# Side-chain changes in a minibinder against a DUF4377 protein

The target is a DUF4377 domain-containing protein from Dokdonia sinensis.

Target sequence: MSFKIKYLLSSLMLIWCFSCVPDLTCKDFKTGEFYIPSLEPNVEQYIVYRELGSQTEWKNKANNGNAIYENISWIDECSYNLTFDTTRMKLNETQQIINNAGGIVVENKSINGNCMLYVARMTVKDNKDIIQEGTICKKK

Starting binder sequence: EEDKRELIELVLRALQFDADGDFRRYAPILVQFAEYVIEEIIKSGDASSSSESRLVNRLLKAIEKVKKELKSN

Here is the predicted structure of the unmutated complex.
């Protein structure tokens, strides 16, 4: 058994350990840079810069001049409410509907690696919820 | 009553608006909301008036069009 074989085995073990990165947690999603991946044809990627009380979104590329400004209100460690910031943008009809309903509640469903699978919920009268699932991933 | 009409017209405009390319992102939520609005009109009994019946029919047609467009992917 030569030293070269020992180094090859050690290198393989290091590569294995390097590939085992633990999943993020809800705390990791409170601030930073994120992206919403394009998982379907004709749905474009969104880039998200998030702070504790607000976030900014752009379609495809940050700072491209078509920013979406949102307020964030944290409900618990893993859930938050989003509303569009009317002091910084004009709302289109869809955004008006969302804000008039009180915004979108985003709840963690699961986290795999750097990506959170979430449920987005808009609550309407009579305890009826309108839901849509999505994925948001942290950049780093 | 007037608030209901304003809501229906807002939803109709939202379902027809396709500028800026964000329509597909929100279309599933918008369709569900429009269906909720129709259910509320039917429950209240207001759909018996001819003016509200016409607005409901416009909503149904707009919803059908959006669902067709989503399937064309």
């Amino acid at each position: 058994m030569s030293f070269k074989i020992k180094y090859l085995l050690s290198s393989l073990m290091l590569i294995w350990c390097f590939s085992c990165v633990p999943d993020l947690t809800c705390k990791d999603f409170k601030t930073g840079e994120f992206y919403i991946p394009s998982l379907e044809p004709n749905v474009e990627q969104y880039i998200v810069y998030r702070e504790l009380g607000s976030q900014t979104e752009w379609k495809n590329k940050a700072n491209n001049g078509n920013a979406i400004y949102e307020n964030i209100s944290w409900i618990d460690e893993c859930s938050y409410n989003l509303t569009f910031d009317t002091t910084r943008m004009k709302l289109n009809e869809t955004q008006q509907i969302i804000n008039n309903a009180g915004g979108i509640v985003v709840e963690n469903k699961s986290i795999n690696g750097n990506c959170m699978l979430y449920v987005a919920r808009m609550t309407v009268k009579d305890n009826k919820d309108i839901i849509q699932e999505g994925t948001i991933c942290k950049k780093k | 009553e007037e608030d209901k009409r304003e809501l229906i017209e807002l939803v109709l405009r939202a379902l027809q608006f396709d500028a800026d390319g964000d329509f597909r992102r929100y279309a599933p939520i918008l369709v569900q909301f429009a269906e909720y609005v129709i259910e509320e009109i039917i429950k209240s009994g207001d759909a018996s008036s001819s003016s509200e019946s016409r607005l409901v029919n416009r909503l149904l047609k707009a919803i059908e069009k959006v669902k067709k467009e989503l399937k064309s992917n």

All structures and binding outcomes here come from computed predictions, and none is measured.

## R13K/R24Y

The R13K/R24Y variant is predicted to gain affinity over the starting binder, and it becomes the reference, the best design so far. In the binder's loop, Arg24 only grazes target Asn42, whereas Tyr24 lies against Glu40 and Pro41. Lys13, in helix 1, still packs on target Glu93 but loses the salt bridge. Binder Tyr26 also reaches Phe84, and Asp22 switches its hydrogen bond from Tyr46 to Gln95. Stacking a ring on proline plausibly helps, although neither change is tested alone.

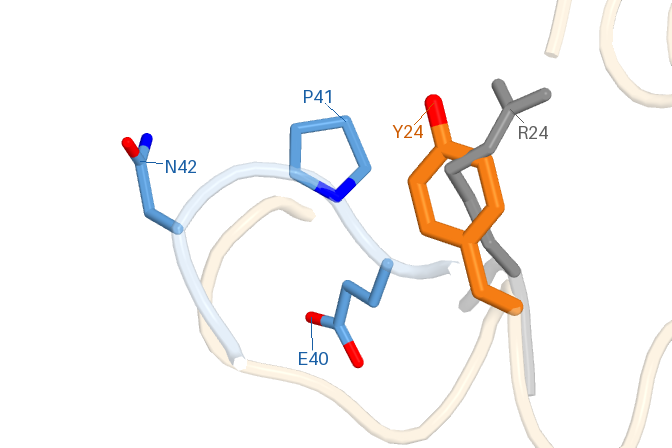
R24Y near target Glu40, Pro41 and Asn42, with the old side chain gray, the new one orange and the target's residues blue. Each close-up shows one of several predicted models, with close polar atoms joined by dashes; the text counts only contacts that most of the models share.

## V31I/K68E

With V31I/K68E, the binder is expected to bind about as well as the reference, which stays in place. Position 31 in helix 2 and position 68 in helix 3 make no lasting target contact before or after, which probably explains the tolerance.

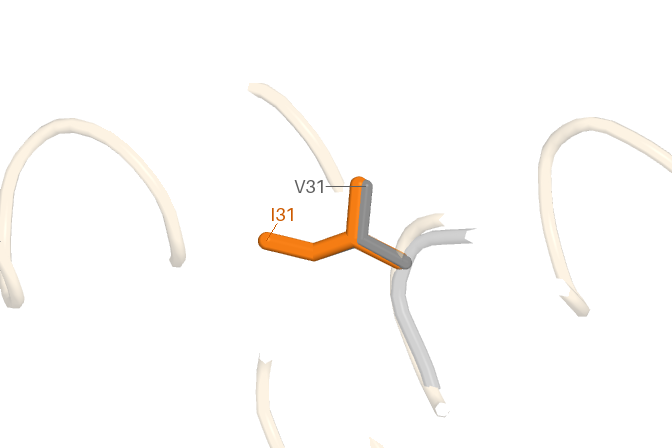
V31I, with no target residue close enough to draw.

## D20Y/D22S/R25G/L30F

D20Y/D22S/R25G/L30F severely compromises predicted affinity and yields no reliable pose. In the reference, binder Arg25 packs on target Tyr46, forms a salt bridge with Glu57 and makes a backbone hydrogen bond to Gln132. Glycine cannot supply those side-chain contacts. The design also alters Asp22, which bonds to target Gln95, Leu30, which rests on Thr94, and Asp20, which skims Lys59, so the cause remains uncertain.

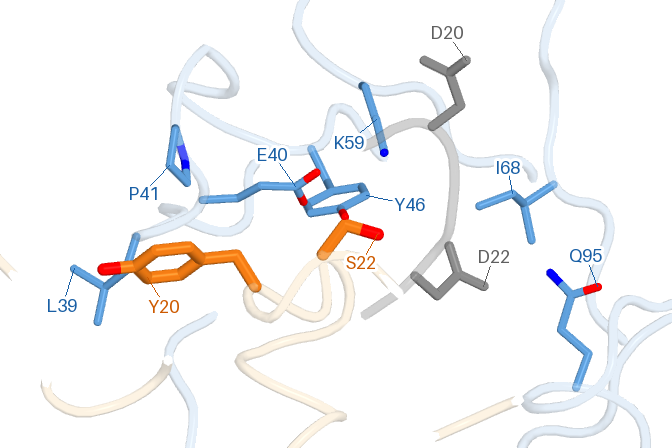
D22S and D20Y overlaid on the reference pose, near target Tyr46, Lys59 and Gln95.

## V11P/K13R/R25E/Q32L

The V11P/K13R/R25E/Q32L variant is predicted to lose much of its affinity, and its placement on the target is unresolved. Glu25 would bring a negative charge toward target Glu57, and Pro11 may disrupt helix 1. Leu32 replaces a glutamine that packs on target Ile130 and hydrogen-bonds to the Ile131 backbone. Arg13 merely restores the starting residue.

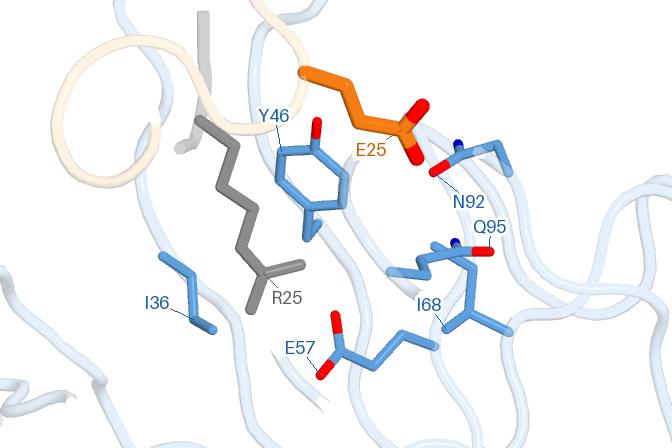
R25E overlaid on the reference pose, near target Ile36, Tyr46 and Glu57.

## R25Y/L30R/F33E/Y36F

R25Y/L30R/F33E/Y36F makes the binder bind far worse in the model, leaving no trustworthy pose. Binder Phe33, in helix 2, normally sits against target Ile97, Met122, Val124 and Ile130, a hydrophobic patch poorly suited to glutamate. Arg30 adds another charge where leucine meets target Thr94, Tyr25 removes the charge that pairs with Glu57, and Phe36 drops a hydroxyl near Val124. Several of these could contribute.

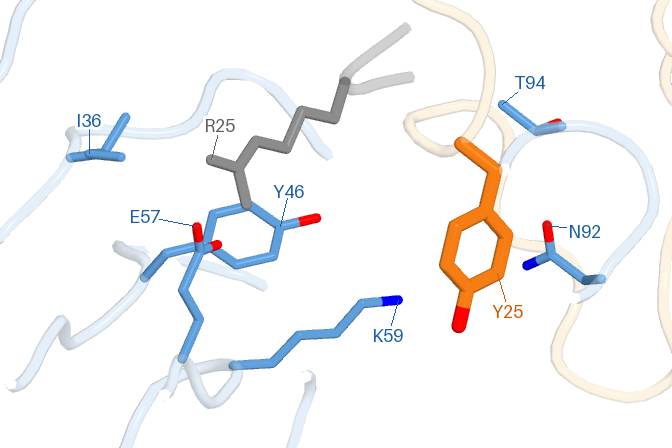
R25Y overlaid on the reference pose, near target Ile36, Tyr46 and Glu57.

## Y24R/I29V

Y24R/I29V lowers predicted affinity. Restoring binder Arg24 trades the packing on target Glu40 and Pro41 for contact with Asn42. Val29 keeps the isoleucine's partners, target Met122, Ile130 and Gln132, with a smaller side chain, while binder Arg25 and Pro28 both lose touch with Gln132. The result fits a benefit from Tyr24, but looser packing at position 29 could also explain it.

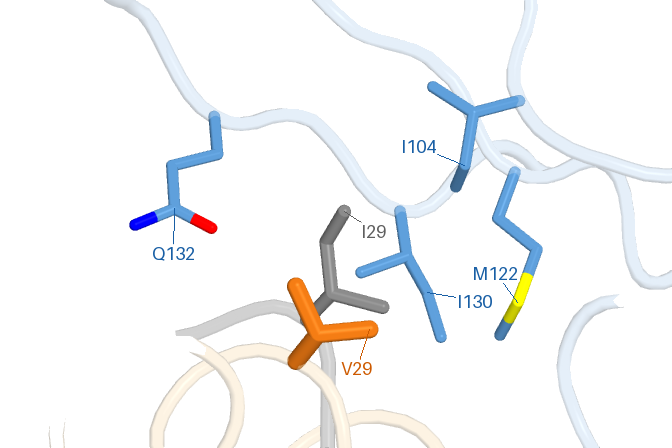
I29V among target Ile104, Met122, Ile130 and Gln132.

## R25F/F33I

The R25F/F33I variant is expected to lose affinity sharply and has no dependable pose. Both new binder residues are hydrophobic, but Phe25 cannot form a salt bridge with target Glu57, and Ile33 may be too short to span the patch from Ile97 to Ile130.

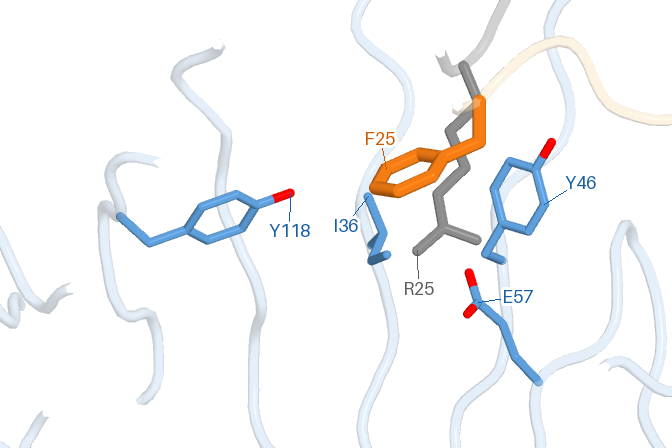
R25F near target Ile36, Tyr46, Glu57 and Tyr118.

## L10H/Y26M/Q32A/E39D

With L10H/Y26M/Q32A/E39D, predicted binding is far worse, and the model cannot place the binder with confidence. His10 is more polar than the leucine lying on target Glu93, Gln96 and Ile97. Met26 lacks the ring that meets target Phe84, Thr94 and Ile98. Ala32 has no amide to offer the target backbone, and Asp39 shortens the reach toward target Lys128. Their separate effects are unknown.

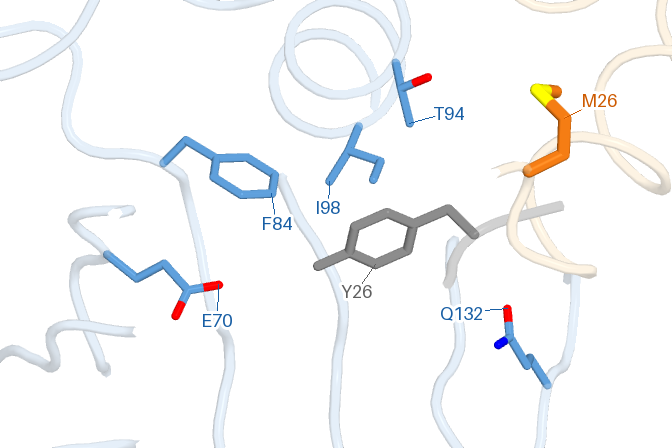
Y26M overlaid on the reference pose, near target Phe84, Thr94 and Ile98.

## D20K/L30V/Q32F/F33L

D20K/L30V/Q32F/F33L greatly weakens modelled affinity, and no credible pose emerges. Val30 and Leu33 shrink side chains on the binding face of helix 2, while Phe32 cannot hydrogen-bond through its side chain to target Ile131. Lys20 may also be repelled by target Lys59. Keeping this helix hydrophobic does not appear sufficient.

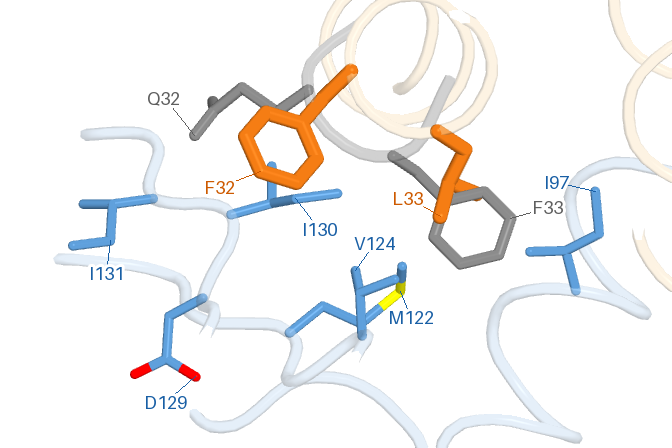
F33L and Q32F near target Ile97, Met122, Val124, Ile130 and Ile131.

## Y24F/F33M/Y36F/E39Q

The Y24F/F33M/Y36F/E39Q variant is predicted to lose a great deal of affinity. Binder Met33 retains target Val124 and Ile130 but misses Ile97 and Met122, suggesting that a flexible chain covers this patch less well than a ring. Phe24 no longer holds target Glu40 and Pro41, and neutral Gln39 loses the salt bridge to Lys128. New packing by Phe36 on Lys128 and Val11 on Ile97 apparently cannot compensate.

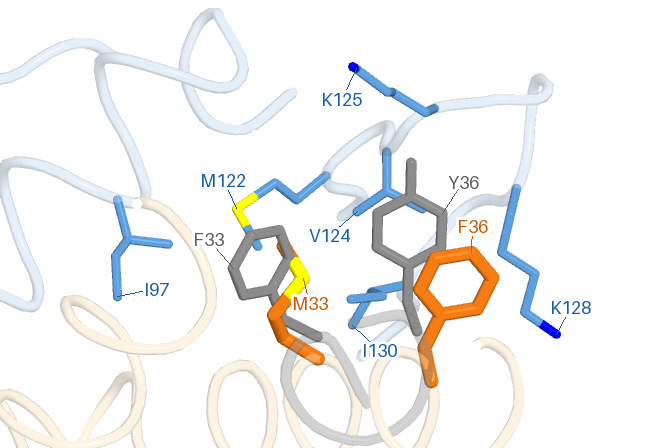
F33M and Y36F near target Ile97, Met122, Val124, Lys128 and Ile130.

## L10M/Q32N/Y36F/E39F

L10M/Q32N/Y36F/E39F makes the binder bind much worse in the prediction. Binder Asn32 still packs on target Ile130 but loses the hydrogen bond to the Ile131 backbone, probably because it is shorter than glutamine. Phe39 gives up the salt bridge to target Lys128, and Met10 loses Gln96. Phe36 extends its packing to Lys125 and Lys128, yet the lost polar contacts may matter more.

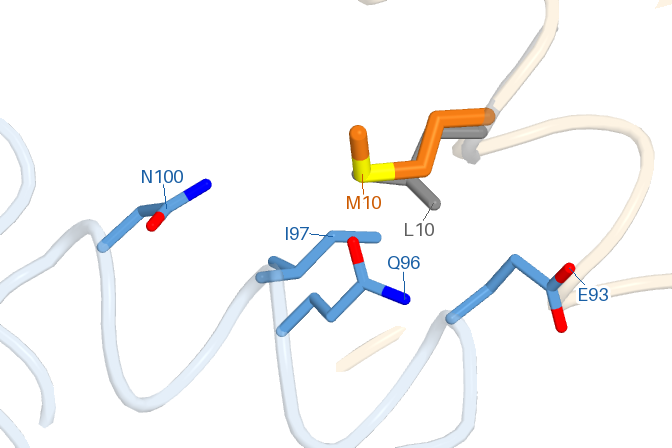
L10M near target Glu93, Gln96, Ile97 and Asn100.

## I8L/F17R/F23D/N73L

I8L/F17R/F23D/N73L boosts predicted affinity and becomes the reference. Binder Phe17 and Phe23 have no stable target contact, whereas Arg17 packs on Asn92 and Asp23 hydrogen-bonds to Tyr46. At the binder's C terminus, Asn73 only brushes target Leu39 and Pro41, while Leu73 settles against Glu40 and Val43. Leu8 makes no lasting contact. The new interactions plausibly outweigh losses in the loop, including Tyr24's packing on Pro41, but no single change can take the credit.

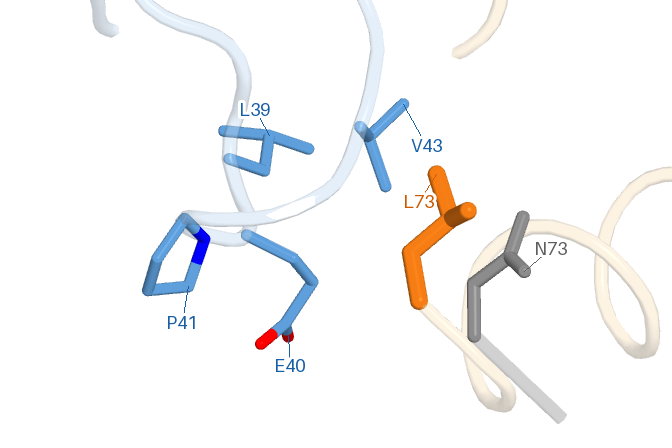
N73L near target Leu39, Glu40, Pro41 and Val43.

## K13Y/Y36W/L73E

The K13Y/Y36W/L73E variant is expected to lose affinity against this new reference. Binder Glu73 loses target Val43 and hardly meets Glu40, whose like charge may repel it. Tyr13 still packs on target Glu93 but offers no positive charge. Trp36 adds Lys125 to the tyrosine's contacts with Val124 and Lys128, without rescuing the design.

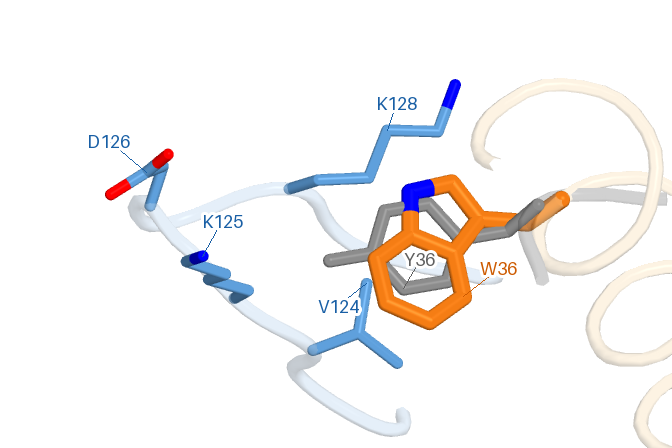
Y36W near target Val124, Lys125, Asp126 and Lys128.

## R25Y/Y26I

With R25Y/Y26I, the binder is predicted to bind far worse. Tyr25 packs on target Ile36 and Tyr46 and hydrogen-bonds to Glu57, but the salt bridge and the backbone bond to Gln132 disappear. Ile26 keeps target Ile98 and loses Phe84. A neutral hydrogen bond may be a poor substitute for the charge pair, though the missing ring at position 26 could matter as much.

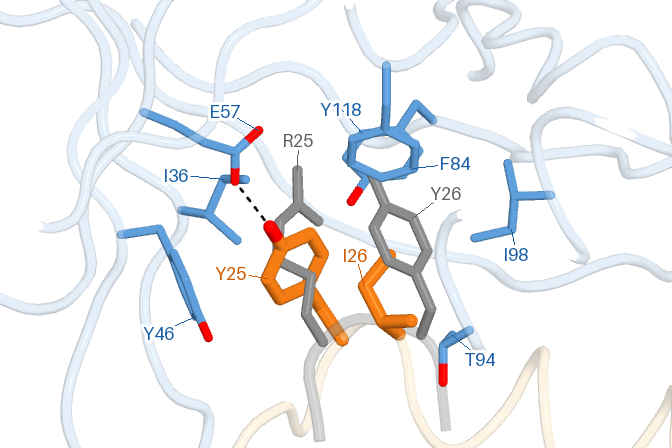
R25Y and Y26I near target Tyr46, Glu57, Phe84 and Ile98.

## G21E/A34G/K71A

G21E/A34G/K71A raises predicted affinity and is carried forward as the reference. None of these positions, one in each helix, contacts the target steadily before or after. Elsewhere, binder Asp18 gains a hydrogen bond to target Thr94, Tyr26 packs on Thr94, and Asp22 packs on Pro41. Binder Leu10 loses Gln96, and the loop's hydrogen bonds to Lys59 and Tyr46 lapse. The binder may sit slightly differently, but the contacts do not explain the gain directly.

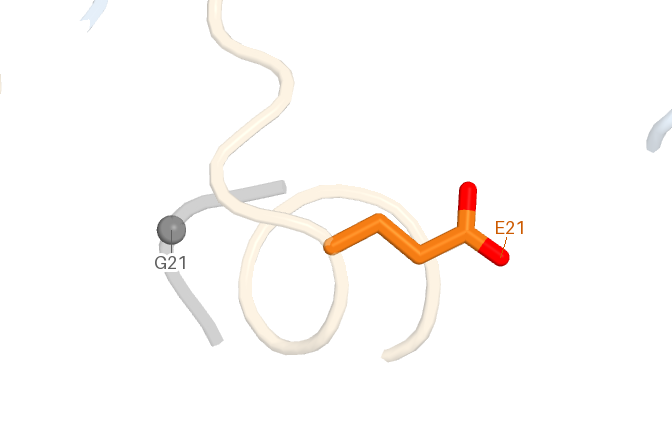
G21E, with the old binder laid onto the new pose and no target residue close enough to draw.

## D22E/L30Q/Y36H

The D22E/L30Q/Y36H variant is predicted to lose affinity heavily, with no convincing pose. Binder Gln30 and His36 bring more polar side chains to sites that pack on target Thr94 and Val124, and Glu22 lengthens an acidic residue beside Pro41. Poorer packing is a plausible cause, though it cannot be traced to one position.

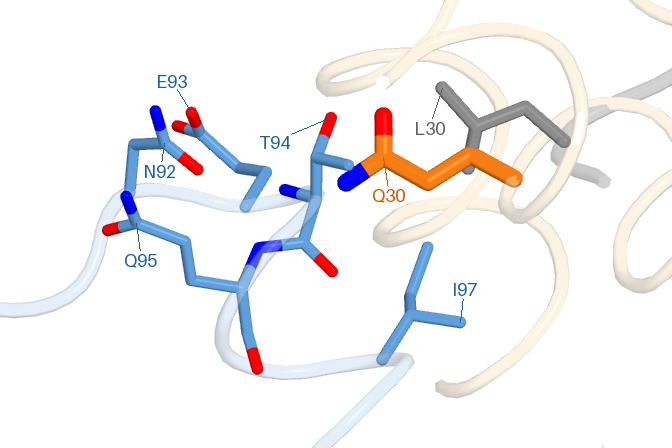
L30Q overlaid on the reference pose, near target Glu93, Thr94 and Ile97.

## What the predictions favor

The best design combines R13K/R24Y, I8L/F17R/F23D/N73L and G21E/A34G/K71A. It has a confidently modelled interface and is predicted to bind far better than the starting binder.

Final binder sequence: EEDKRELLELVLKALQRDADEDDYRYAPILVQFGEYVIEEIIKSGDASSSSESRLVNRLLKAIEKVKKELASL

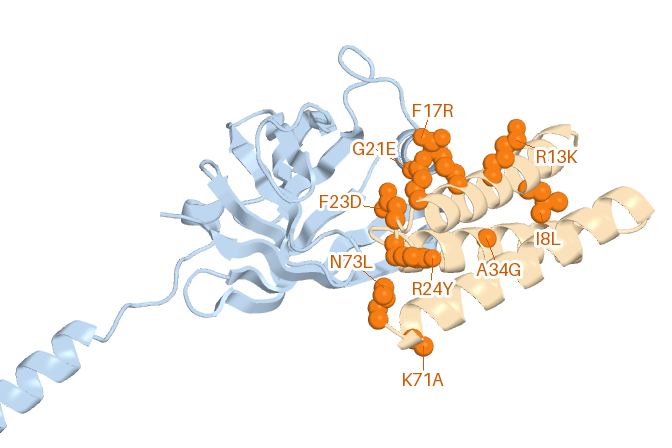
The whole final complex, with the target pale blue, the binder pale orange and side chains that differ from the start as orange spheres.

The predictions favor keeping the binder's central contacts. Phe33 and Ile29 cover the hydrophobic surface around target Met122 and Ile130, Tyr26 supplies a ring for Phe84 and Ile98, and Leu10 and Leu30 pack on Ile97 and Thr94 respectively. Arg25 provides a positive charge for target Glu57, Gln32 reaches the Ile131 backbone, Tyr36 rests on Val124, and Glu39 pairs with Lys128.

Around this core, the favored binder places Tyr24 and Leu73 against target Pro41. Arg17 forms a salt bridge with target Glu93 in the final model, and Asp18 hydrogen-bonds to Thr94.

Every design that replaces binder Arg25, Tyr26, Leu30, Gln32, Phe33 or Glu39 is predicted to bind far worse, although each carries other changes, so these requirements are inferred. The predictions argue against charge or lost bulk on the hydrophobic face, shortened or nonpolar replacements for the polar anchors, and acidic side chains facing target Glu57.